# Reshaping a nanobody against an immunity protein, mutation by mutation

The target is an Immunity protein 35 domain-containing protein from Streptosporangiaceae, and the binder is a nanobody.

Target: MNSLMEAAVALQRHQREQRDILALTRLHAALLARGLRAEWRDNNSALLVRGPNPGLPVLVTISYGGSHYCWHDDDHRHPTGDPEGAVRALADFLGR

Starting nanobody: EVQLVESGGGLVQAGGSLRLSCVASGIILENRVVAWYRQPPGNERDWVATIFLDEPFYADSVKGRFTVSRDNAKNTLYLQMNSLEPEDTATYYCWDMFENIWGQGTLVTVSS

In silico complex, binder last:
Amino acid sequence: MNSLMEAAVALQRHQREQRDILALTRLHAALLARGLRAEWRDNNSALLVRGPNPGLPVLVTISYGGSHYCWHDDDHRHPTGDPEGAVRALADFLGR
Amino acid sequence: EVQLVESGGGLVQAGGSLRLSCVASGIILENRVVAWYRQPPGNERDWVATIFLDEPFYADSVKGRFTVSRDNAKNTLYLQMNSLEPEDTATYYCWDMFENIWGQGTLVTVSS
Repeated sequence: MNSLMEAAVALQRHQREQRDILALTRLHAALLARGLRAEWRDNNSALLVRGPNPGLPVLVTISYGGSHYCWHDDDHRHPTGDPEGAVRALADFLGR
Repeated sequence: EVQLVESGGGLVQAGGSLRLSCVASGIILENRVVAWYRQPPGNERDWVATIFLDEPFYADSVKGRFTVSRDNAKNTLYLQMNSLEPEDTATYYCWDMFENIWGQGTLVTVSS
């Protein structure tokens, strides 16, 4: 792979990472605003979300090429264009 | 070594304004998730504001009163705090997500 191809691959990886971090940052802010706890995990590729009640936290990732927040082995998913809706779904999942 | 150094805190009357600064060294703040948190006396550290790719985010308690911004030329994160209330009294901390590091904090006291 020549140096131009290597640079193009690196740029695309960087852009995907920034897209996903932006989606998670929007979710993080919305979670904190609703009083849920959220911590960055997996080299900033996921959020660990906790409800107010005792119980296991849930790990939220970005999947489907950046289009969805996903949790609980992808049983639950929500469009990244709607972080507020994702917070509501996560709150329901965690028993809020 | 990566360091974040906050400044600009002090005593201010309710309704007043302050501008906090967080100067970074050892990292470049541009294109990083950076945030302000605050710790009221005797309480846990609370999220205040985040900025990433020039998109700001705020806790409900500070929306419309506080503005987070970044000056890339000065490698500095700012928090403009207007219409201050006594419940804004806290030590304010700057945080960088990538390095997971905090500054030492700057104290803001809002008197009634």

Structures and outcomes alike come from a prediction model, so every effect on binding here is a reasonable guess, not a measurement. Residues are numbered sequentially along each chain as shown.

## 1. Glu55→Gln

Glu55 sits in CDR2 of the nanobody, where it forms a salt bridge with the target's Arg26, a helix residue. This mutation keeps nearly the same size but removes the negative charge.

Predicted affinity falls sharply, and the parent stays as it was. Gln55 still hydrogen-bonds to Arg26 and rests against the target's Leu22. The likely reason is charge: a neutral amide is a weaker partner for arginine than a carboxylate is.

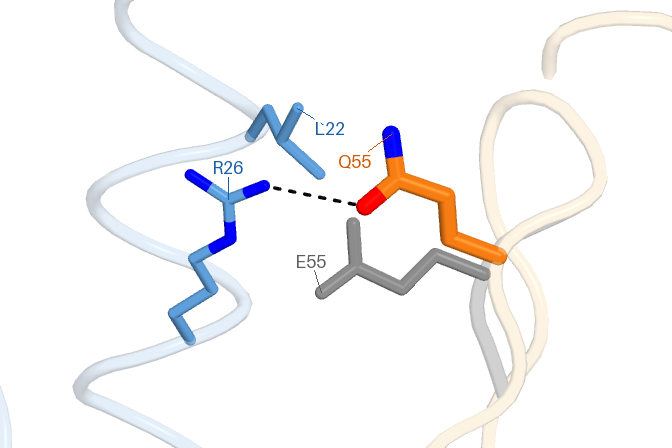
Close-up of Glu55→Gln with target residues Leu22 and Arg26; the old side chain is gray, the new one orange and the target blue. The close-ups each come from a single predicted structure, whose polar contacts are dashed; a bond that most other predictions lack is treated as absent in the text.

## 2. Thr50→Val/Phe52→Leu/Glu55→Trp

All three positions are in CDR2. In the parent, Thr50 only grazes the target's Thr25, Phe52 lies against Gln18, Ile21 and Leu22, and Glu55 holds Arg26.

This mutant is far inferior by the score, and the parent is kept. The model no longer settles on a placement for the binder, so there are no new contacts to read. Losing the charge opposite Arg26 probably hurts, but the smaller, non-aromatic Leu52 may contribute too.

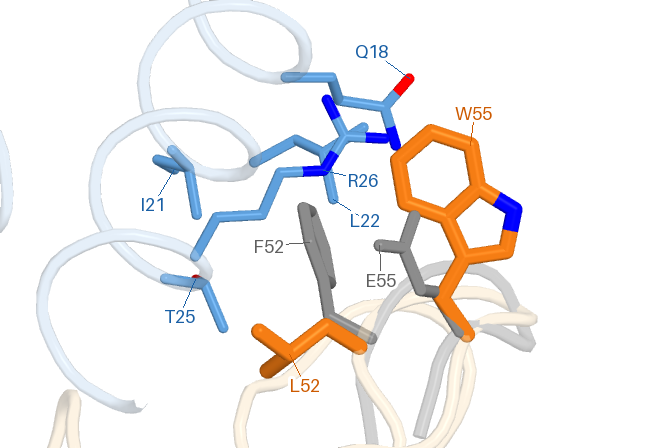
Close-up of Phe52→Leu and Glu55→Trp, laid onto the earlier design's pose, with target residues Gln18, Ile21, Leu22, Thr25 and Arg26.

## 3. Asn31→Asp/Met97→His/Phe98→Arg

Asn31, in CDR1, brushes the target's Gln18. In CDR3, Met97 packs against Trp40 and Asn44 of the target, while Phe98 makes only slight contact with Asn44.

The mutant underperforms the parent in silico, which therefore carries on. His97 keeps both of Met97's neighbors and adds a hydrogen bond to Asn44. Asp31 and Arg98 still make only light contact. Trading an aromatic side chain for a charged one at position 98 may be the cost, though the contacts don't settle it.

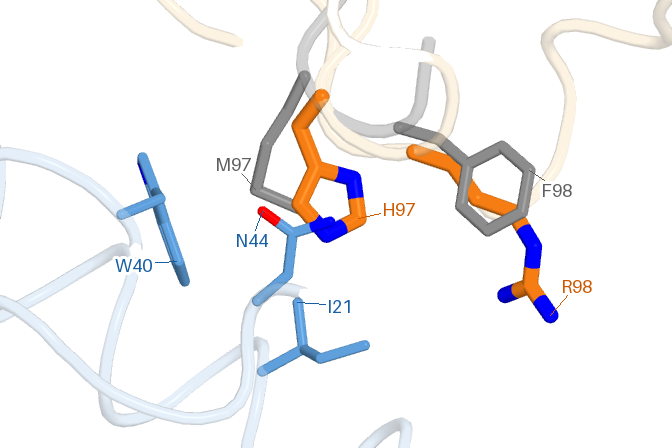
Close-up of Met97→His and Phe98→Arg with target residues Ile21, Trp40 and Asn44.

## 4. Val33→Leu/Phe52→Met/Leu53→Asn

Val33 in CDR1 lightly touches the target's Ile21 and Thr25. In CDR2, Phe52 covers Gln18, Ile21 and Leu22, and Leu53 skims Gln18 and Leu22.

Predicted affinity drops by a wide margin, leaving the parent unchanged. Again the model finds no placement it trusts. One plausible reason is that methionine lacks the flat aromatic ring that phenylalanine offers this greasy patch, but the three mutations can't be separated.

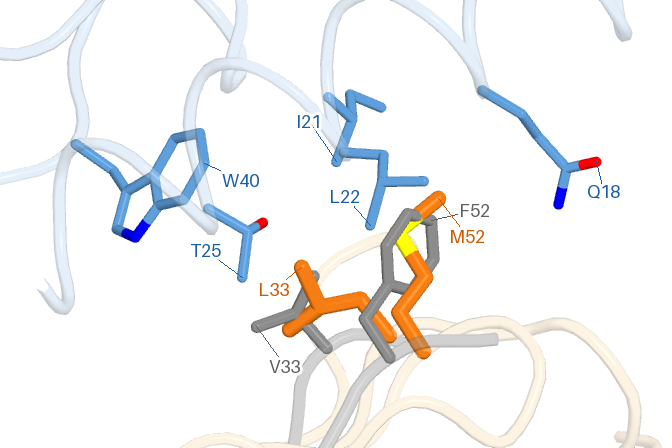
Close-up of Val33→Leu and Phe52→Met with target residues Gln18, Ile21, Leu22, Thr25 and Trp40.

## 5. Arg32→Asn

Arg32 is in CDR1 and has no lasting contact with the target. The mutation replaces a long, positively charged side chain with a short, neutral one.

The mutant outperforms its parent in silico and becomes the new parent. Asn32 doesn't touch the target either. The gains appear elsewhere: the binder's Trp47 now also packs against Ala33 of the target, and its Phe98 reaches Ile21. Removing a bulky charge may let the neighboring loops settle more closely, though that is only an inference.

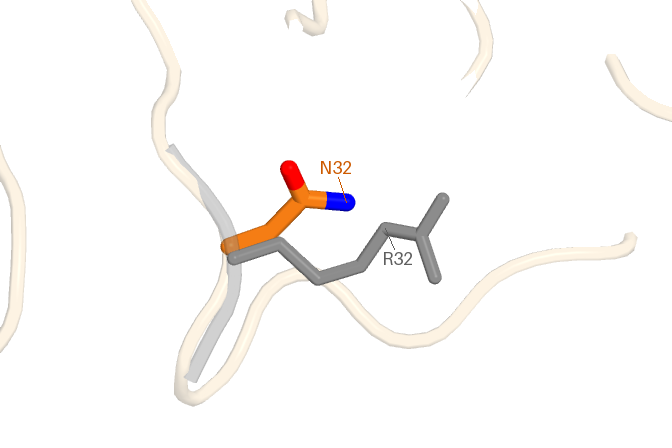
Close-up of Arg32→Asn, with no target residue close enough to be drawn.

## 6. Asn31→Asp/Met97→His/Glu99→Ser

The parent now carries Asn32. Its Asn31 brushes Gln18, its Met97 packs against Trp40 and Asn44, and its Glu99, also in CDR3, has no steady contact with the target.

By the score, this mutant is much inferior, and the parent stands. That is surprising, because His97 looks well placed: it packs against Ile21, Trp40 and Asn44, and hydrogen-bonds to Asn44 through both its backbone and its side chain. Trp47 gains His28 of the target but loses Ala33. The contacts don't explain the size of the fall.

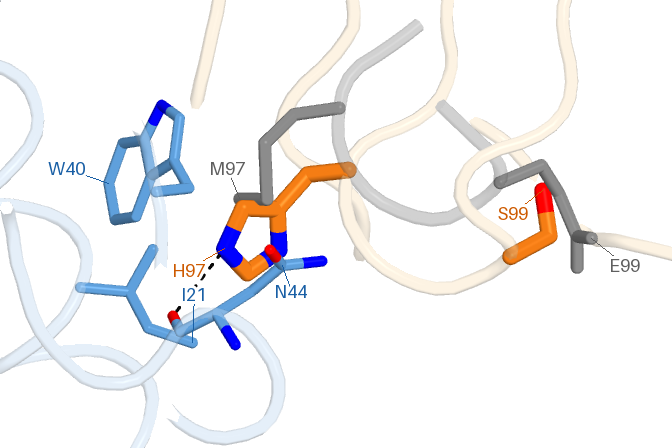
Close-up of Met97→His and Glu99→Ser with target residues Ile21, Trp40 and Asn44.

## 7. Asn31→Asp

Here the CDR1 mutation stands alone. Asn31 makes only light contact with Gln18, and aspartate has a similar shape but carries a negative charge.

Predicted affinity is essentially unchanged, so the parent is retained. Asp31 brushes Gln18 just as asparagine did. With so slight a contact, the added charge probably has little to act on.

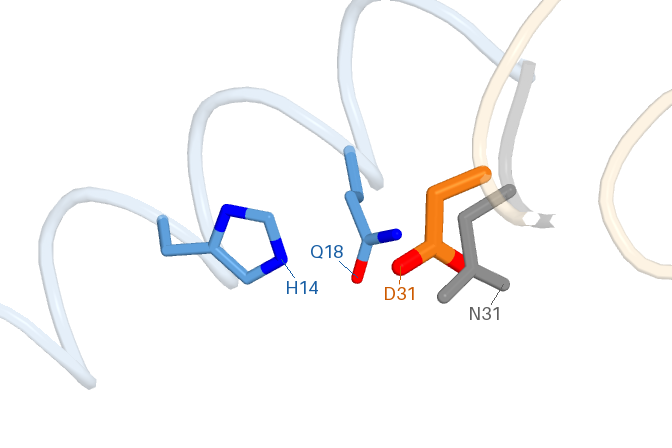
Close-up of Asn31→Asp with target residues His14 and Gln18.

## 8. Met97→His

This mutant isolates the CDR3 change. Met97 packs against the target's Trp40 and Asn44.

The predicted loss is large, and the parent survives. On its own, His97 keeps no steady contact with the target, although Leu53 of the binder now packs against Gln18. Histidine is more polar than methionine, so without a settled hydrogen bond it may give up greasy contact and gain nothing in return.

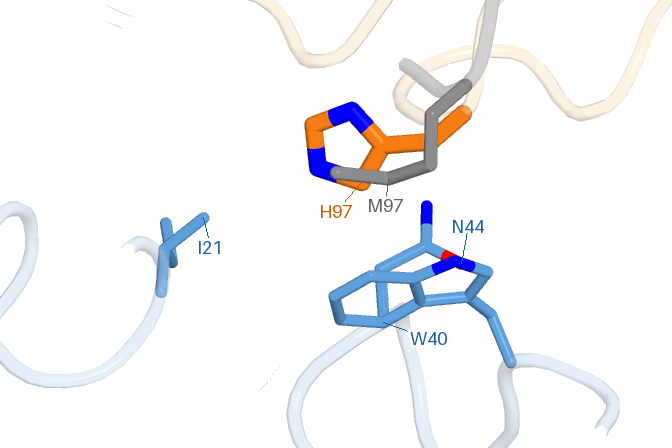
Close-up of Met97→His with target residues Ile21, Trp40 and Asn44.

## 9. Phe52→Leu/Glu55→Val/Met97→Tyr

Phe52 packs against Ile21 and Leu22, Glu55 pairs with Arg26, and Met97 sits against Trp40 and Asn44. The mutations thus alter contacts in both CDR2 and CDR3.

The mutant trails the parent badly in silico and is not carried forward. The predicted placement is lost. Valine can't replace glutamate's charge opposite Arg26, which probably accounts for part of the fall, but the shares of Leu52 and Tyr97 remain unknown.

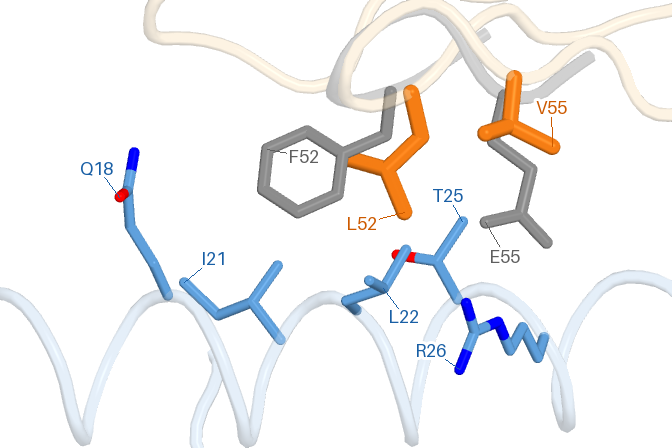
Close-up of Phe52→Leu and Glu55→Val, laid onto the earlier design's pose, with target residues Gln18, Ile21, Leu22, Thr25 and Arg26.

## 10. Glu55→Ile/Phe57→Tyr/Phe98→Trp

Glu55 again holds Arg26. Nearby in CDR2, Phe57 packs against Thr25, Arg26 and Ala29 of the target, and Phe98 in CDR3 rests on Ile21.

Predicted affinity falls steeply, and the parent remains in place. Once more, no placement is reliable. Tyr57 and Trp98 both stay aromatic, so the lost charge at 55 is the more obvious suspect, though not a proven one.

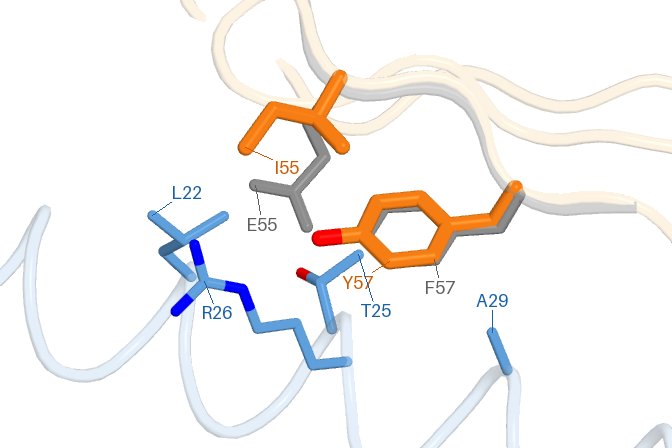
Close-up of Glu55→Ile and Phe57→Tyr, laid onto the earlier design's pose, with target residues Leu22, Thr25, Arg26 and Ala29.

## 11. Asp54→Gly

Asp54 is in CDR2, beside Glu55, but has no steady contact with the target. Glycine removes its side chain entirely.

The mutant is far inferior by the score, so the parent holds. Gly54 makes no contact either, and the one recorded loss is Trp47's packing against Ala33. Glycine can make a loop more flexible, which might matter here, but the contacts alone don't account for so large a drop.

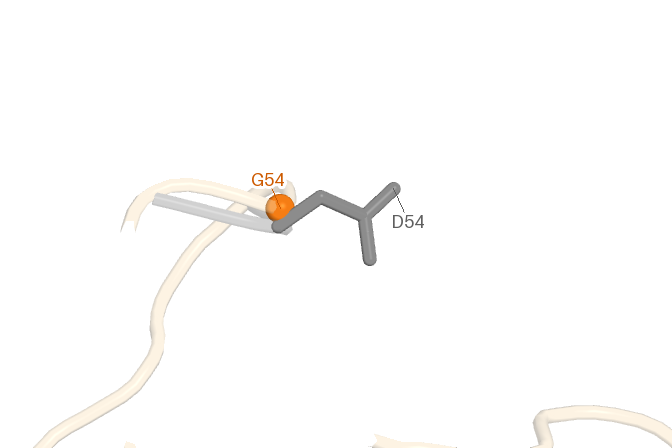
Close-up of Asp54→Gly, with no target residue close enough to be drawn.

## 12. Leu53→Ile/Glu55→Ile/Phe98→Glu

Leu53 grazes Gln18 and Leu22, Glu55 forms its salt bridge with Arg26, and Phe98 packs against Ile21.

This mutant greatly underperforms in silico, and the parent goes forward unaltered. The model gives no dependable placement. Two changes look unfavorable: a charge is lost opposite Arg26, and another is put beside greasy Ile21. Their separate effects can't be told apart.

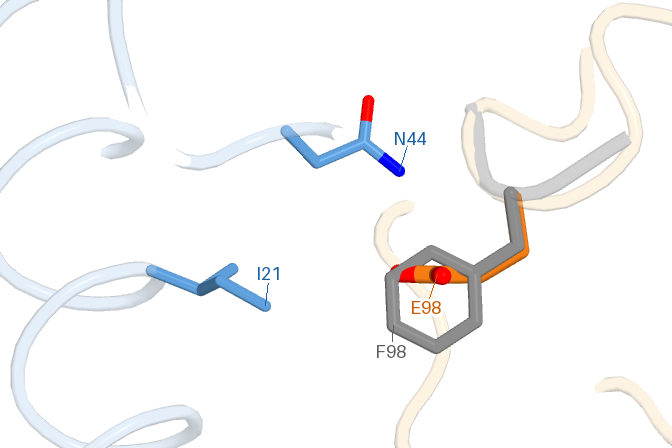
Close-up of Phe98→Glu, laid onto the earlier design's pose, with target residues Ile21 and Asn44.

## 13. Val33→Ser/Met97→His/Glu99→Ser

Val33 lightly touches Ile21 and Thr25, Met97 packs against Trp40 and Asn44, and Glu99 has no steady contact.

The mutant is superior by the score and becomes the parent. His97 packs against Ile21, Trp40 and Asn44, with backbone and side-chain hydrogen bonds to Asn44. Asn31 also gains a backbone hydrogen bond to Gln18. His97 made the same contacts in the sixth mutant, which had Asp31 but kept Val33. Smaller, more polar Ser33 may therefore be what helps, but it is never tested alone.

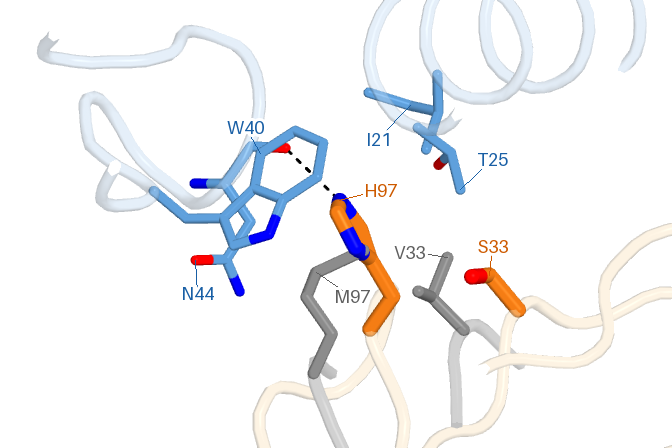
Close-up of Val33→Ser and Met97→His with target residues Ile21, Thr25, Trp40 and Asn44.

## 14. Leu53→Val/His97→Asn/Asn100→Leu

The parent now has Asn32, Ser33, His97 and Ser99. Its Leu53 skims Gln18 and Leu22, His97 engages Ile21, Trp40 and Asn44, and Asn100 hydrogen-bonds to Asn44.

Predicted affinity falls a long way, and the parent is kept. The confident placement disappears. Leucine can't form asparagine's side-chain hydrogen bond, so a weaker hold on Asn44 is a reasonable guess, with the other two mutations possibly adding to it.

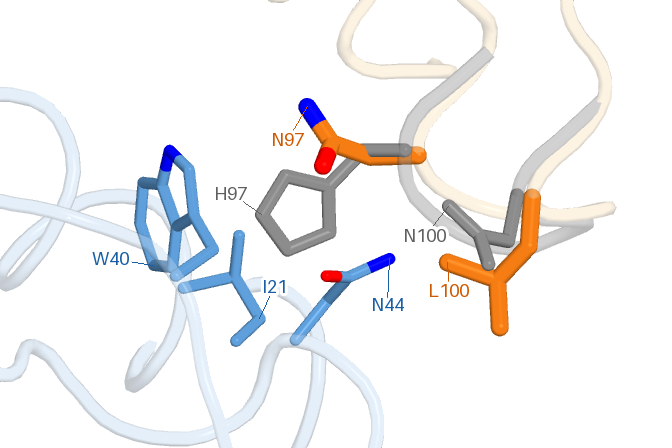
Close-up of His97→Asn and Asn100→Leu, laid onto the earlier design's pose, with target residues Ile21, Trp40 and Asn44.

## 15. Asn31→Asp/Phe52→Tyr/His97→Asn

Asn31 has its backbone hydrogen bond to Gln18, Phe52 covers Gln18, Ile21 and Leu22, and His97 holds Ile21, Trp40 and Asn44.

The mutant is much the weaker of the two by the score, and the parent stays. The binder is now predicted to sit differently: Tyr52 packs against Arg16 and Arg19 of the target, Asn97 hydrogen-bonds to Arg26, and Asp31 has no steady contact. Tyrosine's added polarity may suit the old greasy patch poorly, and asparagine lacks histidine's ring.

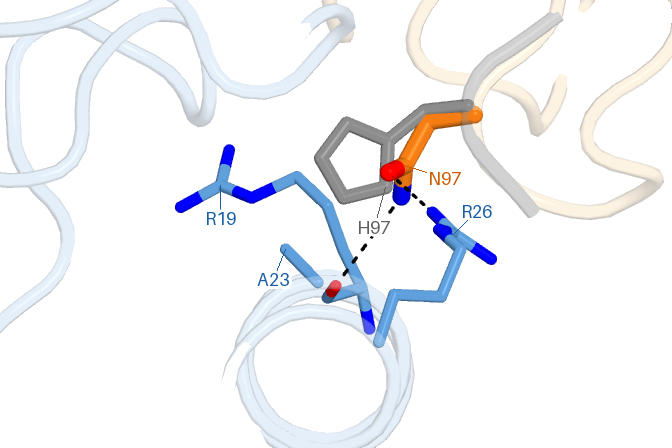
Close-up of His97→Asn, with the old binder laid onto the new pose, and target residues Arg19, Ala23 and Arg26.

## 16. Asn31→Asp/Asp54→Gly/Pro56→Thr

Asn31 hydrogen-bonds to Gln18 through its backbone. Asp54 and Pro56, both in CDR2, have no steady contact with the target.

This mutant outperforms the parent in silico and replaces it. Asp31 keeps the backbone bond, which doesn't depend on the side chain. Neither Gly54 nor Thr56 touches the target, but Leu53 now packs against Gln18, and Glu55 adds Leu22 to its salt bridge. A subtle shift in CDR2 may be responsible, with no single mutation earning the credit.

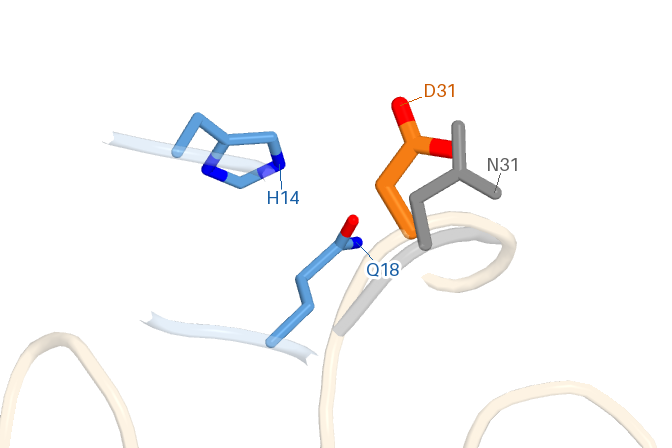
Close-up of Asn31→Asp with target residues His14 and Gln18.

## The final design

The last mutant is the best overall, with a predicted affinity far above that of the starting nanobody. It carries Asp31, Asn32, Ser33, Gly54, Thr56, His97 and Ser99.

Final nanobody: EVQLVESGGGLVQAGGSLRLSCVASGIILEDNSVAWYRQPPGNERDWVATIFLGETFYADSVKGRFTVSRDNAKNTLYLQMNSLEPEDTATYYCWDHFSNIWGQGTLVTVSS

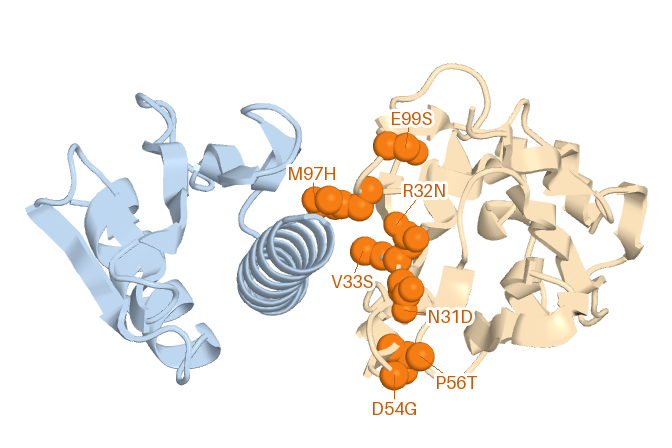
The whole final complex, with the target in pale blue, the binder in pale orange and the side chains that differ from the start shown as orange spheres.

## What this target wants from a binder

The predictions favor a negative charge at position 55, facing the target's Arg26. Gln55 alone is costly, and every mutant with Trp, Val or Ile there also fails, though always alongside other changes.

Next to it, the helix surface around Gln18, Ile21, Leu22 and Ala29 favors greasy, aromatic side chains: Phe52, Phe57 and Phe98, supported by Trp47. Leu, Met and Tyr at 52 all appear in losing combinations, as do Arg, Glu and Trp at 98, so keeping phenylalanine is the safer choice, not a proven rule.

Around Trp40 and Asn44, a side chain that can both pack and hydrogen-bond is favored, but context matters. His97 loses alone and wins alongside Ser33 and Ser99. Asn100 adds a polar contact worth keeping.

Finally, residues that don't touch the target still count. Asn32 helps by itself, while Gly54 hurts alone yet belongs to the winning combination. The predictions favor retesting such changes whenever the surrounding loops change, and avoiding swaps that remove the charge at 55.